# Shaping a minibinder for N-acetylglutamate synthase

The surface this binder covers on bacterial N-acetylglutamate synthase is largely made of loops. One runs between two strands and offers asparagine, alanine, a pair of glycines, proline and leucine, with charged residues on either side. A neighboring stretch is rich in aspartate. The binder, a helical protein of 65 residues, meets this surface mainly with its third and fourth helices.

Target sequence: MAEFRIETPRLVLRDWRGEDWPPFFAGTNTPAVMRWLGGVMDQAAEDGARERLEGYARTHGHTFWAVERKADGAILGFCGLKKCNQAGGPLGDFEIGWRLREDAWGQGFAREAAEAAMAAGFEHFGAPHIVALTVDGNAASWGLMRRLGMERRADLDFANADFDPVSGRIIVYSITRAQWQAGRA

Starting binder sequence: MSLFERLFLAKYGRALYREFLELEAEMTPEKREQIKHGIEQLDPEEQDQVLEGYAKMARKAAAER

A model of the two together, with the target as the first chain:
């Protein structure tokens, strides 16, 4: 049975394999990567994350996919699509998310992966629009959202103190299919 | 009755649902539609998580009044 996969010049976005998880958690479950995500996970939290991401693909046909670098086969993190499931947020909308290991930062990998996931959302999964969520302090994350052509949706901001204990505010960016199409040359 | 209303009432009861309605009254029409229709796009475990999140919001709002 064929796995879902997307190829880019340097990356493969694909369904998870059992052997992906140890290097994924070793690379991404660190203070630097988890800074804005509630901190380093314990084993139970890791097991839950694995179960949710693997199960999500079985149920929905998409997930936050494993990001594999072609040059060496390294698992850099994840990037992909889920339906937003946070109370107060844009429930049921396609949500794009990414998380890459620190030594993969600053090389354009997150943008390359996110552009591919976004294209899949619009062209393969029929998304009418895509949202992205972060906190105001995570400038690297919302900076990428802007570079992807997403617009700030302050009208959709919502509270989640579990992710931002200082402000409790989650900020939202979005892009419609029409906006995405217009931004392509 | 929307799926959200049915599930919320069954799990949390009428008193807390009335507190939720006070929150909903302050929402935009778009947000209200997201609650009613967006929850239908989620699996049951995700639905439970969303309901608990809104129950927490309703309890917090009630405590502040």
């Amino acid at each position: 049975m064929a796995e879902f996969r997307i190829e880019t010049p340097r990356l493969v976005l694909r369904d998870w394999r059992g052997e992906d998880w140890p290097p994924f958690f070793a690379g991404t479950n660190t203070p630097a990567v988890m800074r804005w995500l509630g901190g380093v996970m314990d084993q139970a939290a890791e097991d839950g994350a694995r179960e949710r991401l693997e199960g999500y693909a079985r149920t929905h046909g998409h997930t936050f996919w494993a990001v594999e670098r072609k040059a060496d086969g390294a698992i850099l993190g994840f990037c992909g699509l889920k339906k937003c499931n946070q109370a107060g947020g844009p429930l049921g909308d396609f949500e794009i998310g990414w998380r890459l290991r620190e030594d993969a930062w600053g090389q354009g990998f997150a943008r390359e992966a996110a552009e591919a996931a976004m294209a899949a959302g619009f062209e393969h999964f029929g998304a009418p629009h895509i949202v992205a969520l972060t906190v105001d302090g995570n400038a690297a994350s919302w900076g990428l959202m802007r570079r992807l052509g997403m617009e700030r949706r302050a009208d959709l901001d919502f509270a989640n103190a579990d992710f931002d204990p200082v402000s409790g505010r989650i900020i939202v960016y979005s892009i419609t299919r029409a906006q995405w199409q217009a931004g392509r040359a | 009755m929307s799926l959200f209303e049915r599930l919320f009432l069954a799990k949390y009861g009428r008193a807390l649902y009335r507190e939720f309605l006070e929150l909903e009254a302050e929402m935009t029409p778009e947000k209200r539609e997201q609650i009613k229709h967006g929850i239908e796009q989620l699996d049951p475990e995700e639905q439970d998580q969303v309901l608990e999140g809104y129950a927490k919001m309703a309890r917090k709002a009630a405590a502040e009044r």

Each step makes an edit to the template, meaning the best design so far, and is compared with it. Nothing here is measured: the structures are computed, and each change in binding reflects how a model rates the variant's interface.

Step 1. The edit is Q41E, in the binder's third helix. The glutamine hydrogen-bonds to the target's K83 and rests against its G92. True or false: relative to the template, Q41E would favor binding? Prediction: False; binding is expected to be essentially unaffected. The glutamate forms a salt bridge with K83 and still meets G92. Elsewhere, binder E30 loses both its salt bridge to target R153 and its unfavorable closeness to target D155. These changes may roughly cancel, and the template stays as it is.

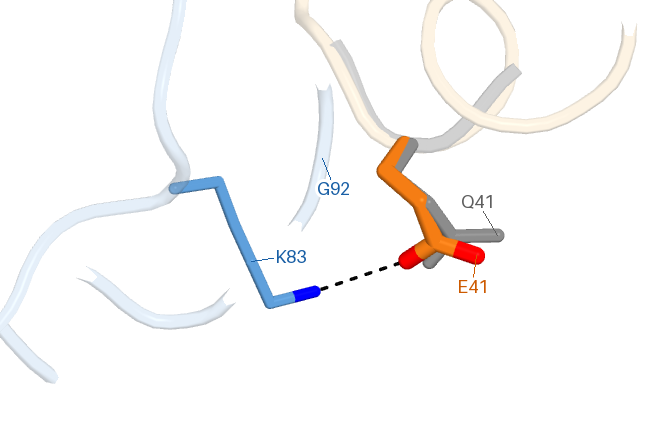
Q41E beside target K83 and G92, with the old side chain in gray, the new one in orange and the target's residues in blue. Dashes in these pictures mark polar contacts in a single prediction; a bond that most other predictions lack is treated as absent in the text.

Step 2. E46, in the binder's fourth helix, lies against target N85 and hydrogen-bonds to it. Say E46R goes into the binder, reversing the charge. Gain, loss, or no real change in binding? Prediction: A large loss. The model cannot place this variant on the target with confidence, so there are no new contacts to read. One plausible cause is that a long, positive arginine sits badly near the target's K82 and K83, which are also positive. The template keeps E46.

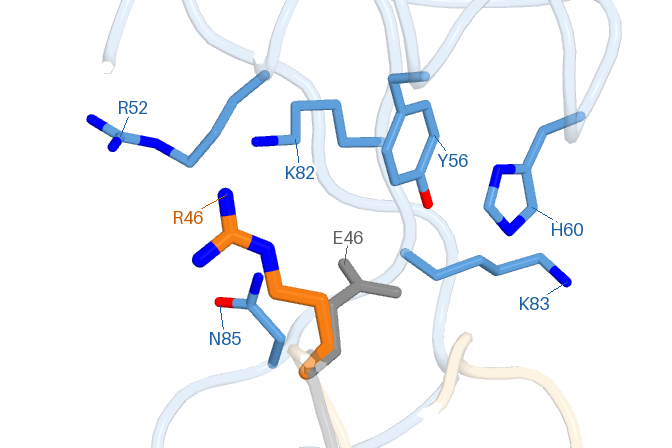
E46R, laid onto the template's pose, with target R52, Y56, H60, K82, K83 and N85.

Step 3. Q41Y puts an aromatic ring in place of the binder glutamine that bonds to target K83 and touches G92. Were the binder to carry it, how would it fare against the target? Prediction: Likely worse than the template. The tyrosine still reaches G92, but the bond to K83 is gone. Since glutamine and glutamate both engage that lysine and fare alike, a polar link to it appears to be what counts here. The edit is dropped.

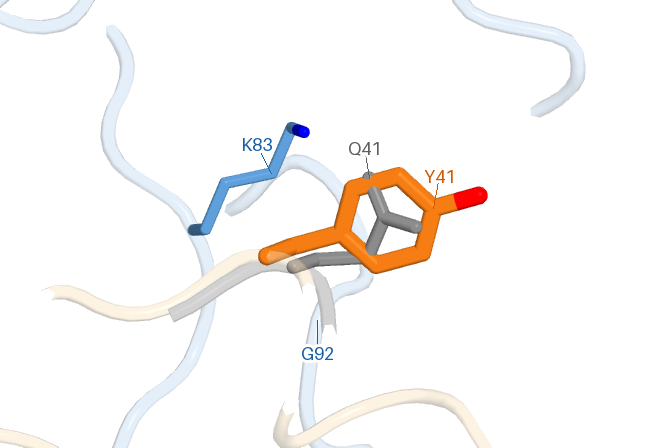
Q41Y with target K83 and G92.

Step 4. Y54, in the binder's fourth helix, covers target A87 and G88 and hydrogen-bonds to the G88 backbone. If the binder carried Y54Q, would its binding get stronger? Prediction: No, it is expected to weaken sharply. Glutamine retains the contact with A87 but neither touches nor bonds to G88. Binder V50 picks up target A87, and binder K56 forms a salt bridge with target D162, without making up the difference. A flexible amide is probably a poor substitute for a ring that lies over the loop while holding a hydroxyl in position. Y54 stays.

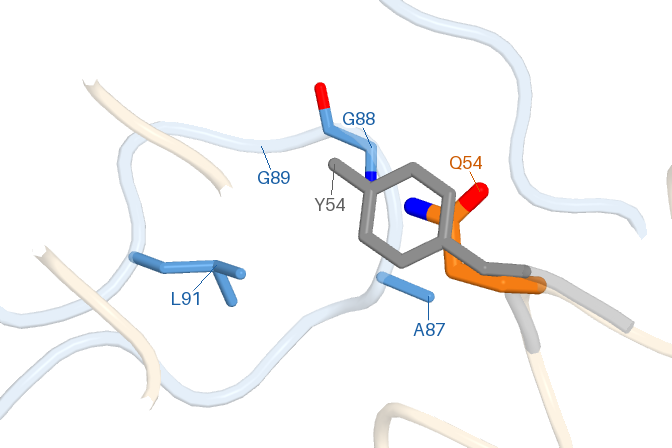
Y54Q with target A87, G88, G89 and L91.

Step 5. G38Y adds a large side chain to the binder's third helix, where the glycine only grazes target L91 and G92. True or false: this edit would favor binding? Prediction: False; it would strongly disfavor binding in the model. The tyrosine does settle against L91 and G92, while binder Q49 bonds to target N85 and binder M57 meets target G88. However, the binder's Q41 and E30 lose their links to the target's K83 and R153. The ring may act as a wedge, shifting a helix that glycine lets sit close. The template keeps its glycine.

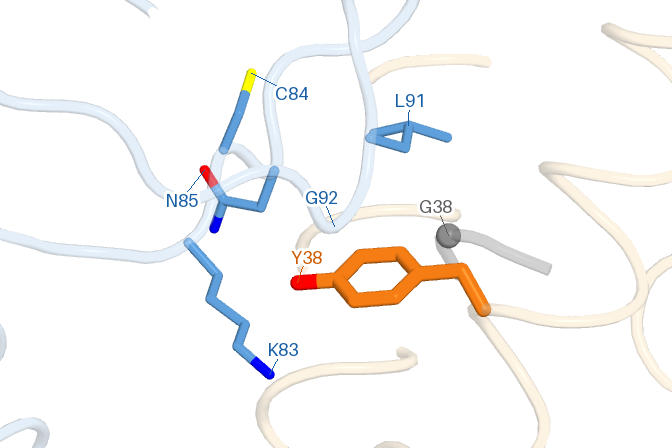
G38Y with target K83, C84, N85, L91 and G92.

Step 6. Say the binder takes Y54L, trading the tyrosine that spans target A87 and G88 for a purely hydrophobic side chain. Gain, loss, or no real change in binding? Prediction: A loss. Leucine touches A87 but gives up G88 and its backbone hydrogen bond. Further off, binder K31 bonds to the backbone of target D157, and binder K56 pairs with target D162. The setback is milder than with glutamine, perhaps because leucine preserves more of the ring's nonpolar surface. The edit is not kept.

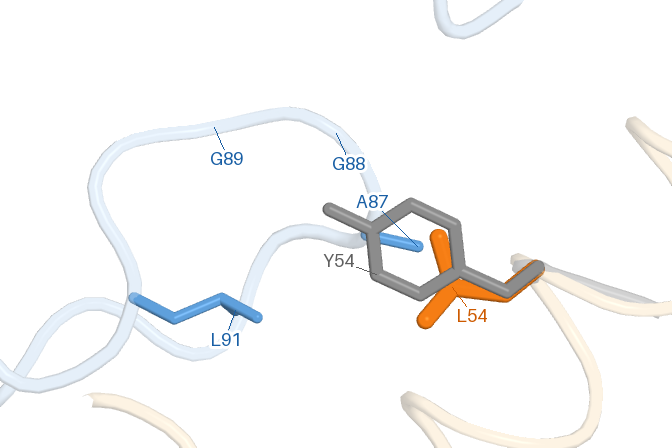
Y54L with target A87, G88, G89 and L91.

Step 7. V50, in the binder's fourth helix, nestles against target N85 and L91. Were the binder to carry V50Y, how would it fare relative to the template? Prediction: Likely far worse. No reliable arrangement of the complex emerges, so any explanation rests on the template's structure. There the compact valine already reaches the loop, and a tyrosine may simply not fit. V50 remains.

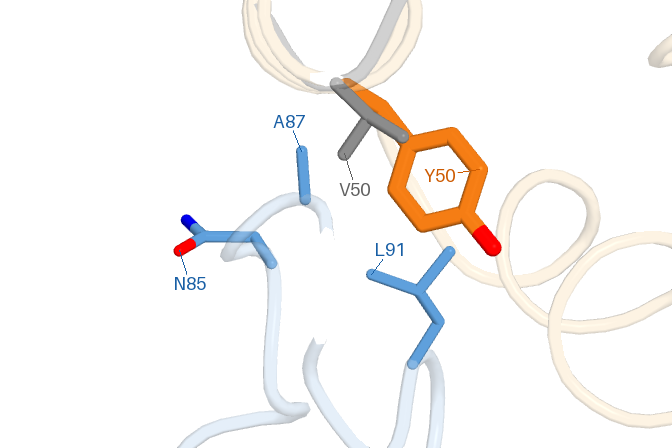
V50Y, laid onto the template's pose, with target N85, A87 and L91.

Step 8. Y54T keeps a hydroxyl at the binder position that contacts target A87 and bonds to G88, but mounts it on a short, branched side chain. With this edit, would binding get stronger? Prediction: No, the modelled binding weakens greatly. Threonine only brushes A87 and makes no bond to G88. A new hydrogen bond from binder Q34 to target D93 and a contact from binder V50 to A87 do not compensate. The hydroxyl seems useful only with the reach and surface of the ring beneath it. The template is unchanged.

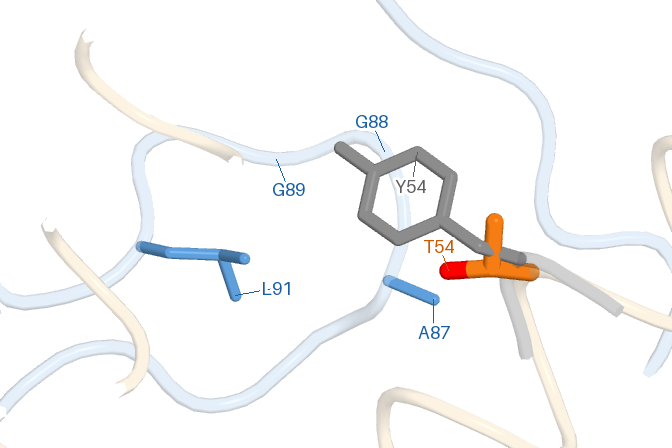
Y54T with target A87, G88, G89 and L91.

Step 9. I39F enlarges a hydrophobic residue in the binder's third helix that makes only glancing contact with target L91. True or false: relative to the template, I39F would favor binding? Prediction: True; computed binding improves. The phenylalanine is just as marginal a neighbor of L91, so its own contacts do not explain the gain. Elsewhere, binder D43 now hydrogen-bonds to target H60, and binder V50 extends to target A87. The ring may adjust how the binder's helices sit together. I39F is carried into the template.

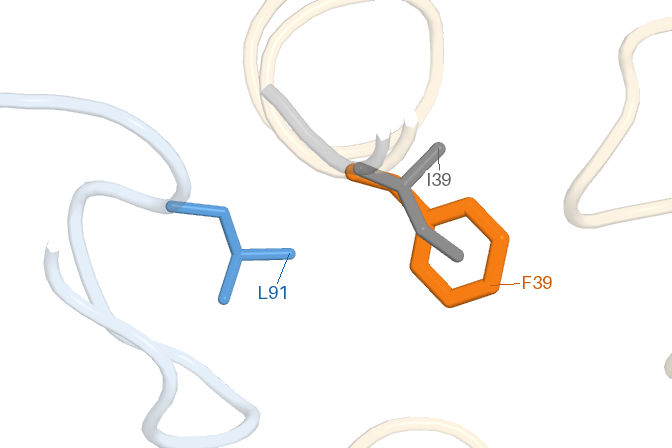
I39F with target L91.

Step 10. Q34, in the binder's third helix, leans on target P90. Say Q34Y is added to the template, which now holds F39. Gain, loss, or no real change in binding? Prediction: A gain. The tyrosine spreads across target P90, L91 and D93 and hydrogen-bonds to D93. Binder K31 also shifts its hydrogen bond from the backbone of target G88 to that of D157, and comes to rest on target L156. Tyrosine probably suits this mixed patch because its ring can cover proline and leucine while its hydroxyl meets the aspartate. Q34Y joins the template.

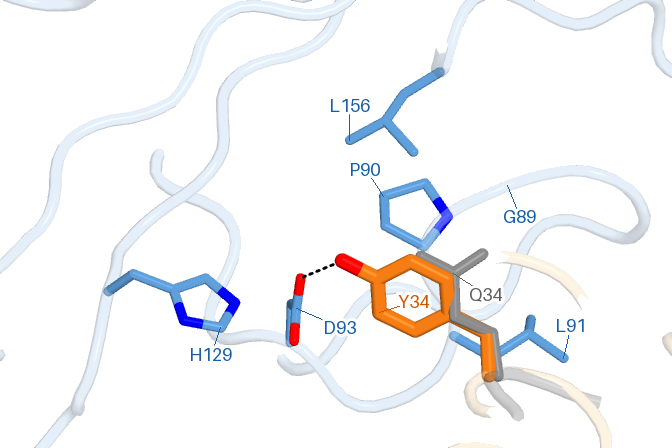
Q34Y with target G89, P90, L91, D93, H129 and L156.

Step 11. M57, in the binder's fourth helix, touches target A87. Were the binder to carry M57I, a shorter, branched alternative, how would it fare? Prediction: Likely on par with the template. Isoleucine holds on to A87 and also reaches target A161, with no clear benefit. Either hydrophobic side chain seems adequate here, and the template retains methionine.

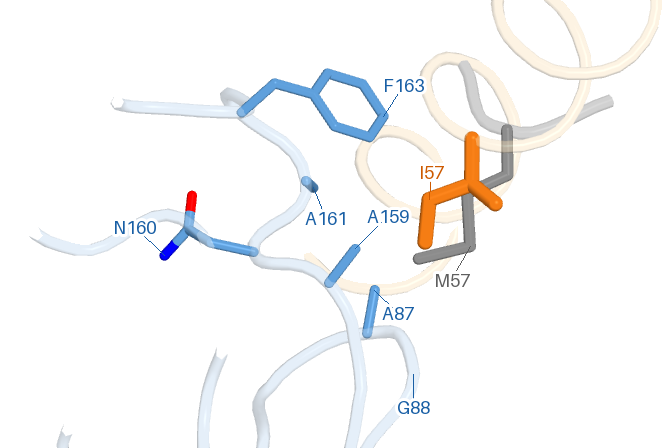
M57I with target A87, G88, A159, N160, A161 and F163.

Step 12. A15 sits in the binder's second helix and has no lasting contact with the target. If the binder carried A15D, adding a negative charge, would its binding get stronger? Prediction: No, it is expected to stay about the same. The aspartate finds no partner on the target either, and is presumably too distant for its charge to matter. A15 stays.

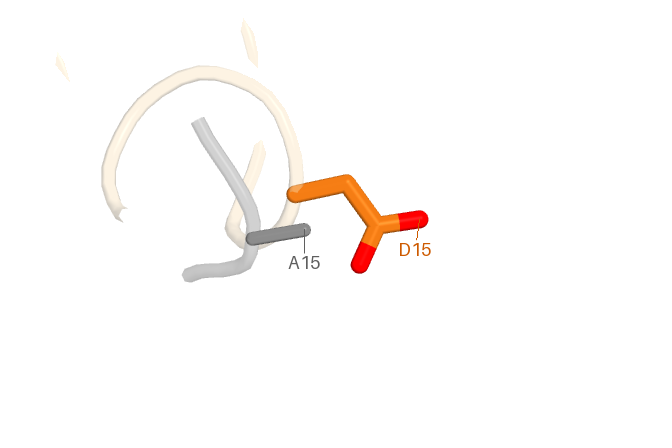
A15D, with no target residue near enough to be drawn.

Step 13. E52D shortens an acidic side chain in the binder's fourth helix that does not consistently touch the target. True or false: E52D would favor binding? Prediction: False; modelled binding is practically unaffected. The aspartate likewise stays out of the interface, and with the charge preserved, the target probably sees little difference. The edit is not carried forward.

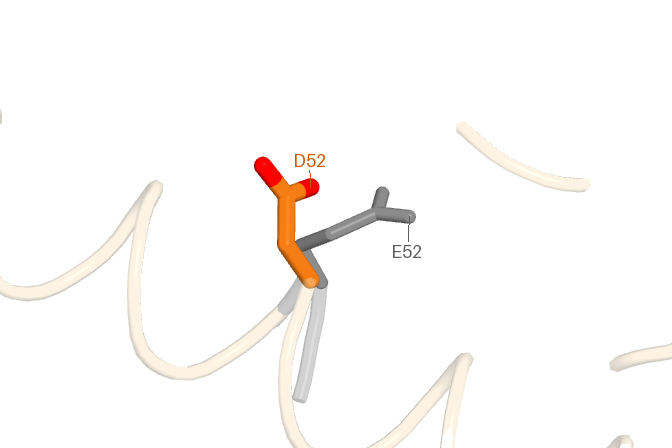
E52D, with no target residue close enough to appear.

Step 14. Binder V50 now sits against target N85, A87 and L91. Say V50W goes in. Gain, loss, or no real change in binding? Prediction: A large loss. As with tyrosine at this position, the model fails to settle on a trustworthy complex. Tryptophan offers plenty of hydrophobic surface, so the two results together suggest that the limit is space. The template keeps its valine.

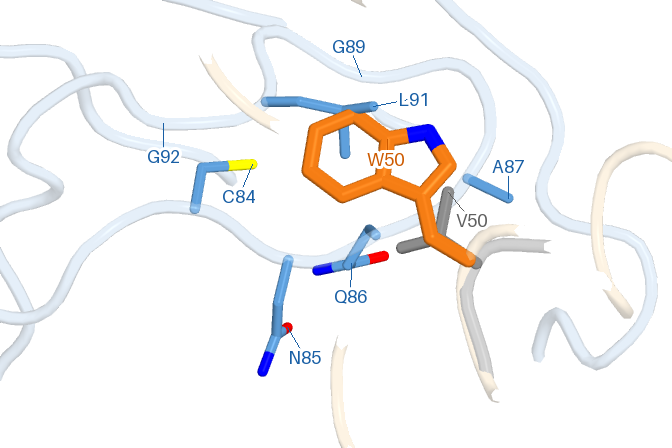
V50W, laid onto the template's pose, with target C84, N85, Q86, A87, G89, L91 and G92.

Step 15. E46M replaces the binder glutamate that touches and hydrogen-bonds to target N85 with a flexible, uncharged side chain. Were the binder to carry it, how would it fare? Prediction: Likely on par with the template. Methionine gives up the hydrogen bond but lies along target Y56, K83 and N85. Binder Q49 now bonds to N85, while binder V50 loses touch with target A87. A negative charge thus seems dispensable here, which suggests that arginine's problem is its positive charge or its length. E46 stays.

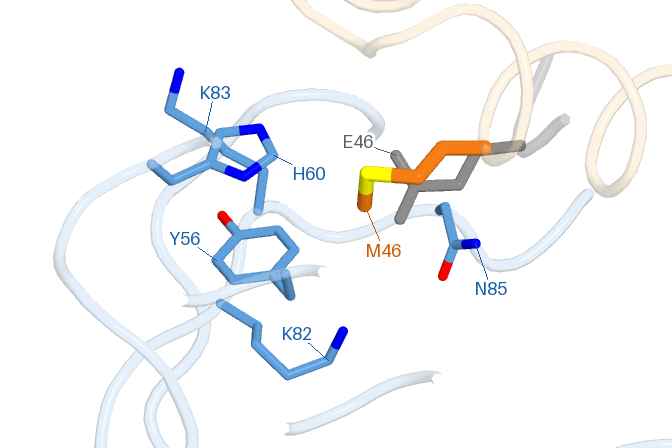
E46M with target Y56, H60, K82, K83 and N85.

The best design overall carries I39F and Q34Y. It is predicted to bind far better than the starting design, and its interface is modelled with confidence.

Final binder sequence: MSLFERLFLAKYGRALYREFLELEAEMTPEKREYIKHGFEQLDPEEQDQVLEGYAKMARKAAAER

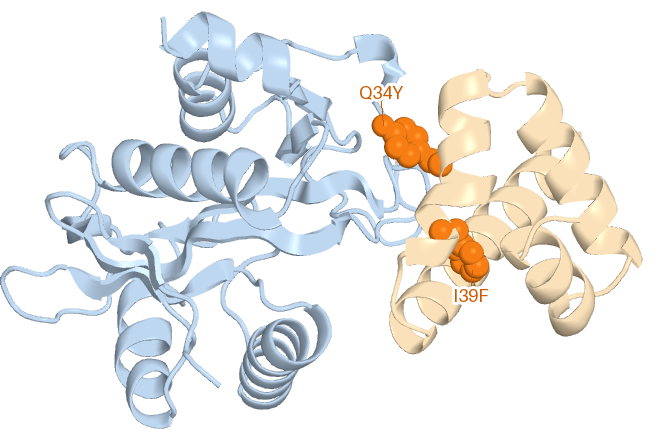
The whole final complex, with the target in pale blue, the binder in pale orange and the side chains changed by Q34Y and I39F as orange spheres.

What does this target want from a binder? The predictions favor a close fit around its stretch from K83 to D93. Tyrosine at binder position 54 covers target A87 and G88 and bonds to the backbone, while tyrosine at 34 covers target P90 and L91 and bonds to D93. Binder position 41 is best served by a polar partner for target K83, either glutamine or glutamate. Phenylalanine at binder position 39 helps, apparently indirectly. Around this core, the binder's E30, D43 and K56 link to the target's R153, H60 and D162, though no edit tests them directly.

There is some freedom in the binder: position 46 accepts glutamate or methionine, and 57 accepts methionine or isoleucine. Where it approaches the loop closely, the predictions favor small residues, with glycine at 38 and valine at 50. They argue against large aromatic rings at 38, 41 and 50, against arginine at 46, and against trading Y54 for a smaller side chain.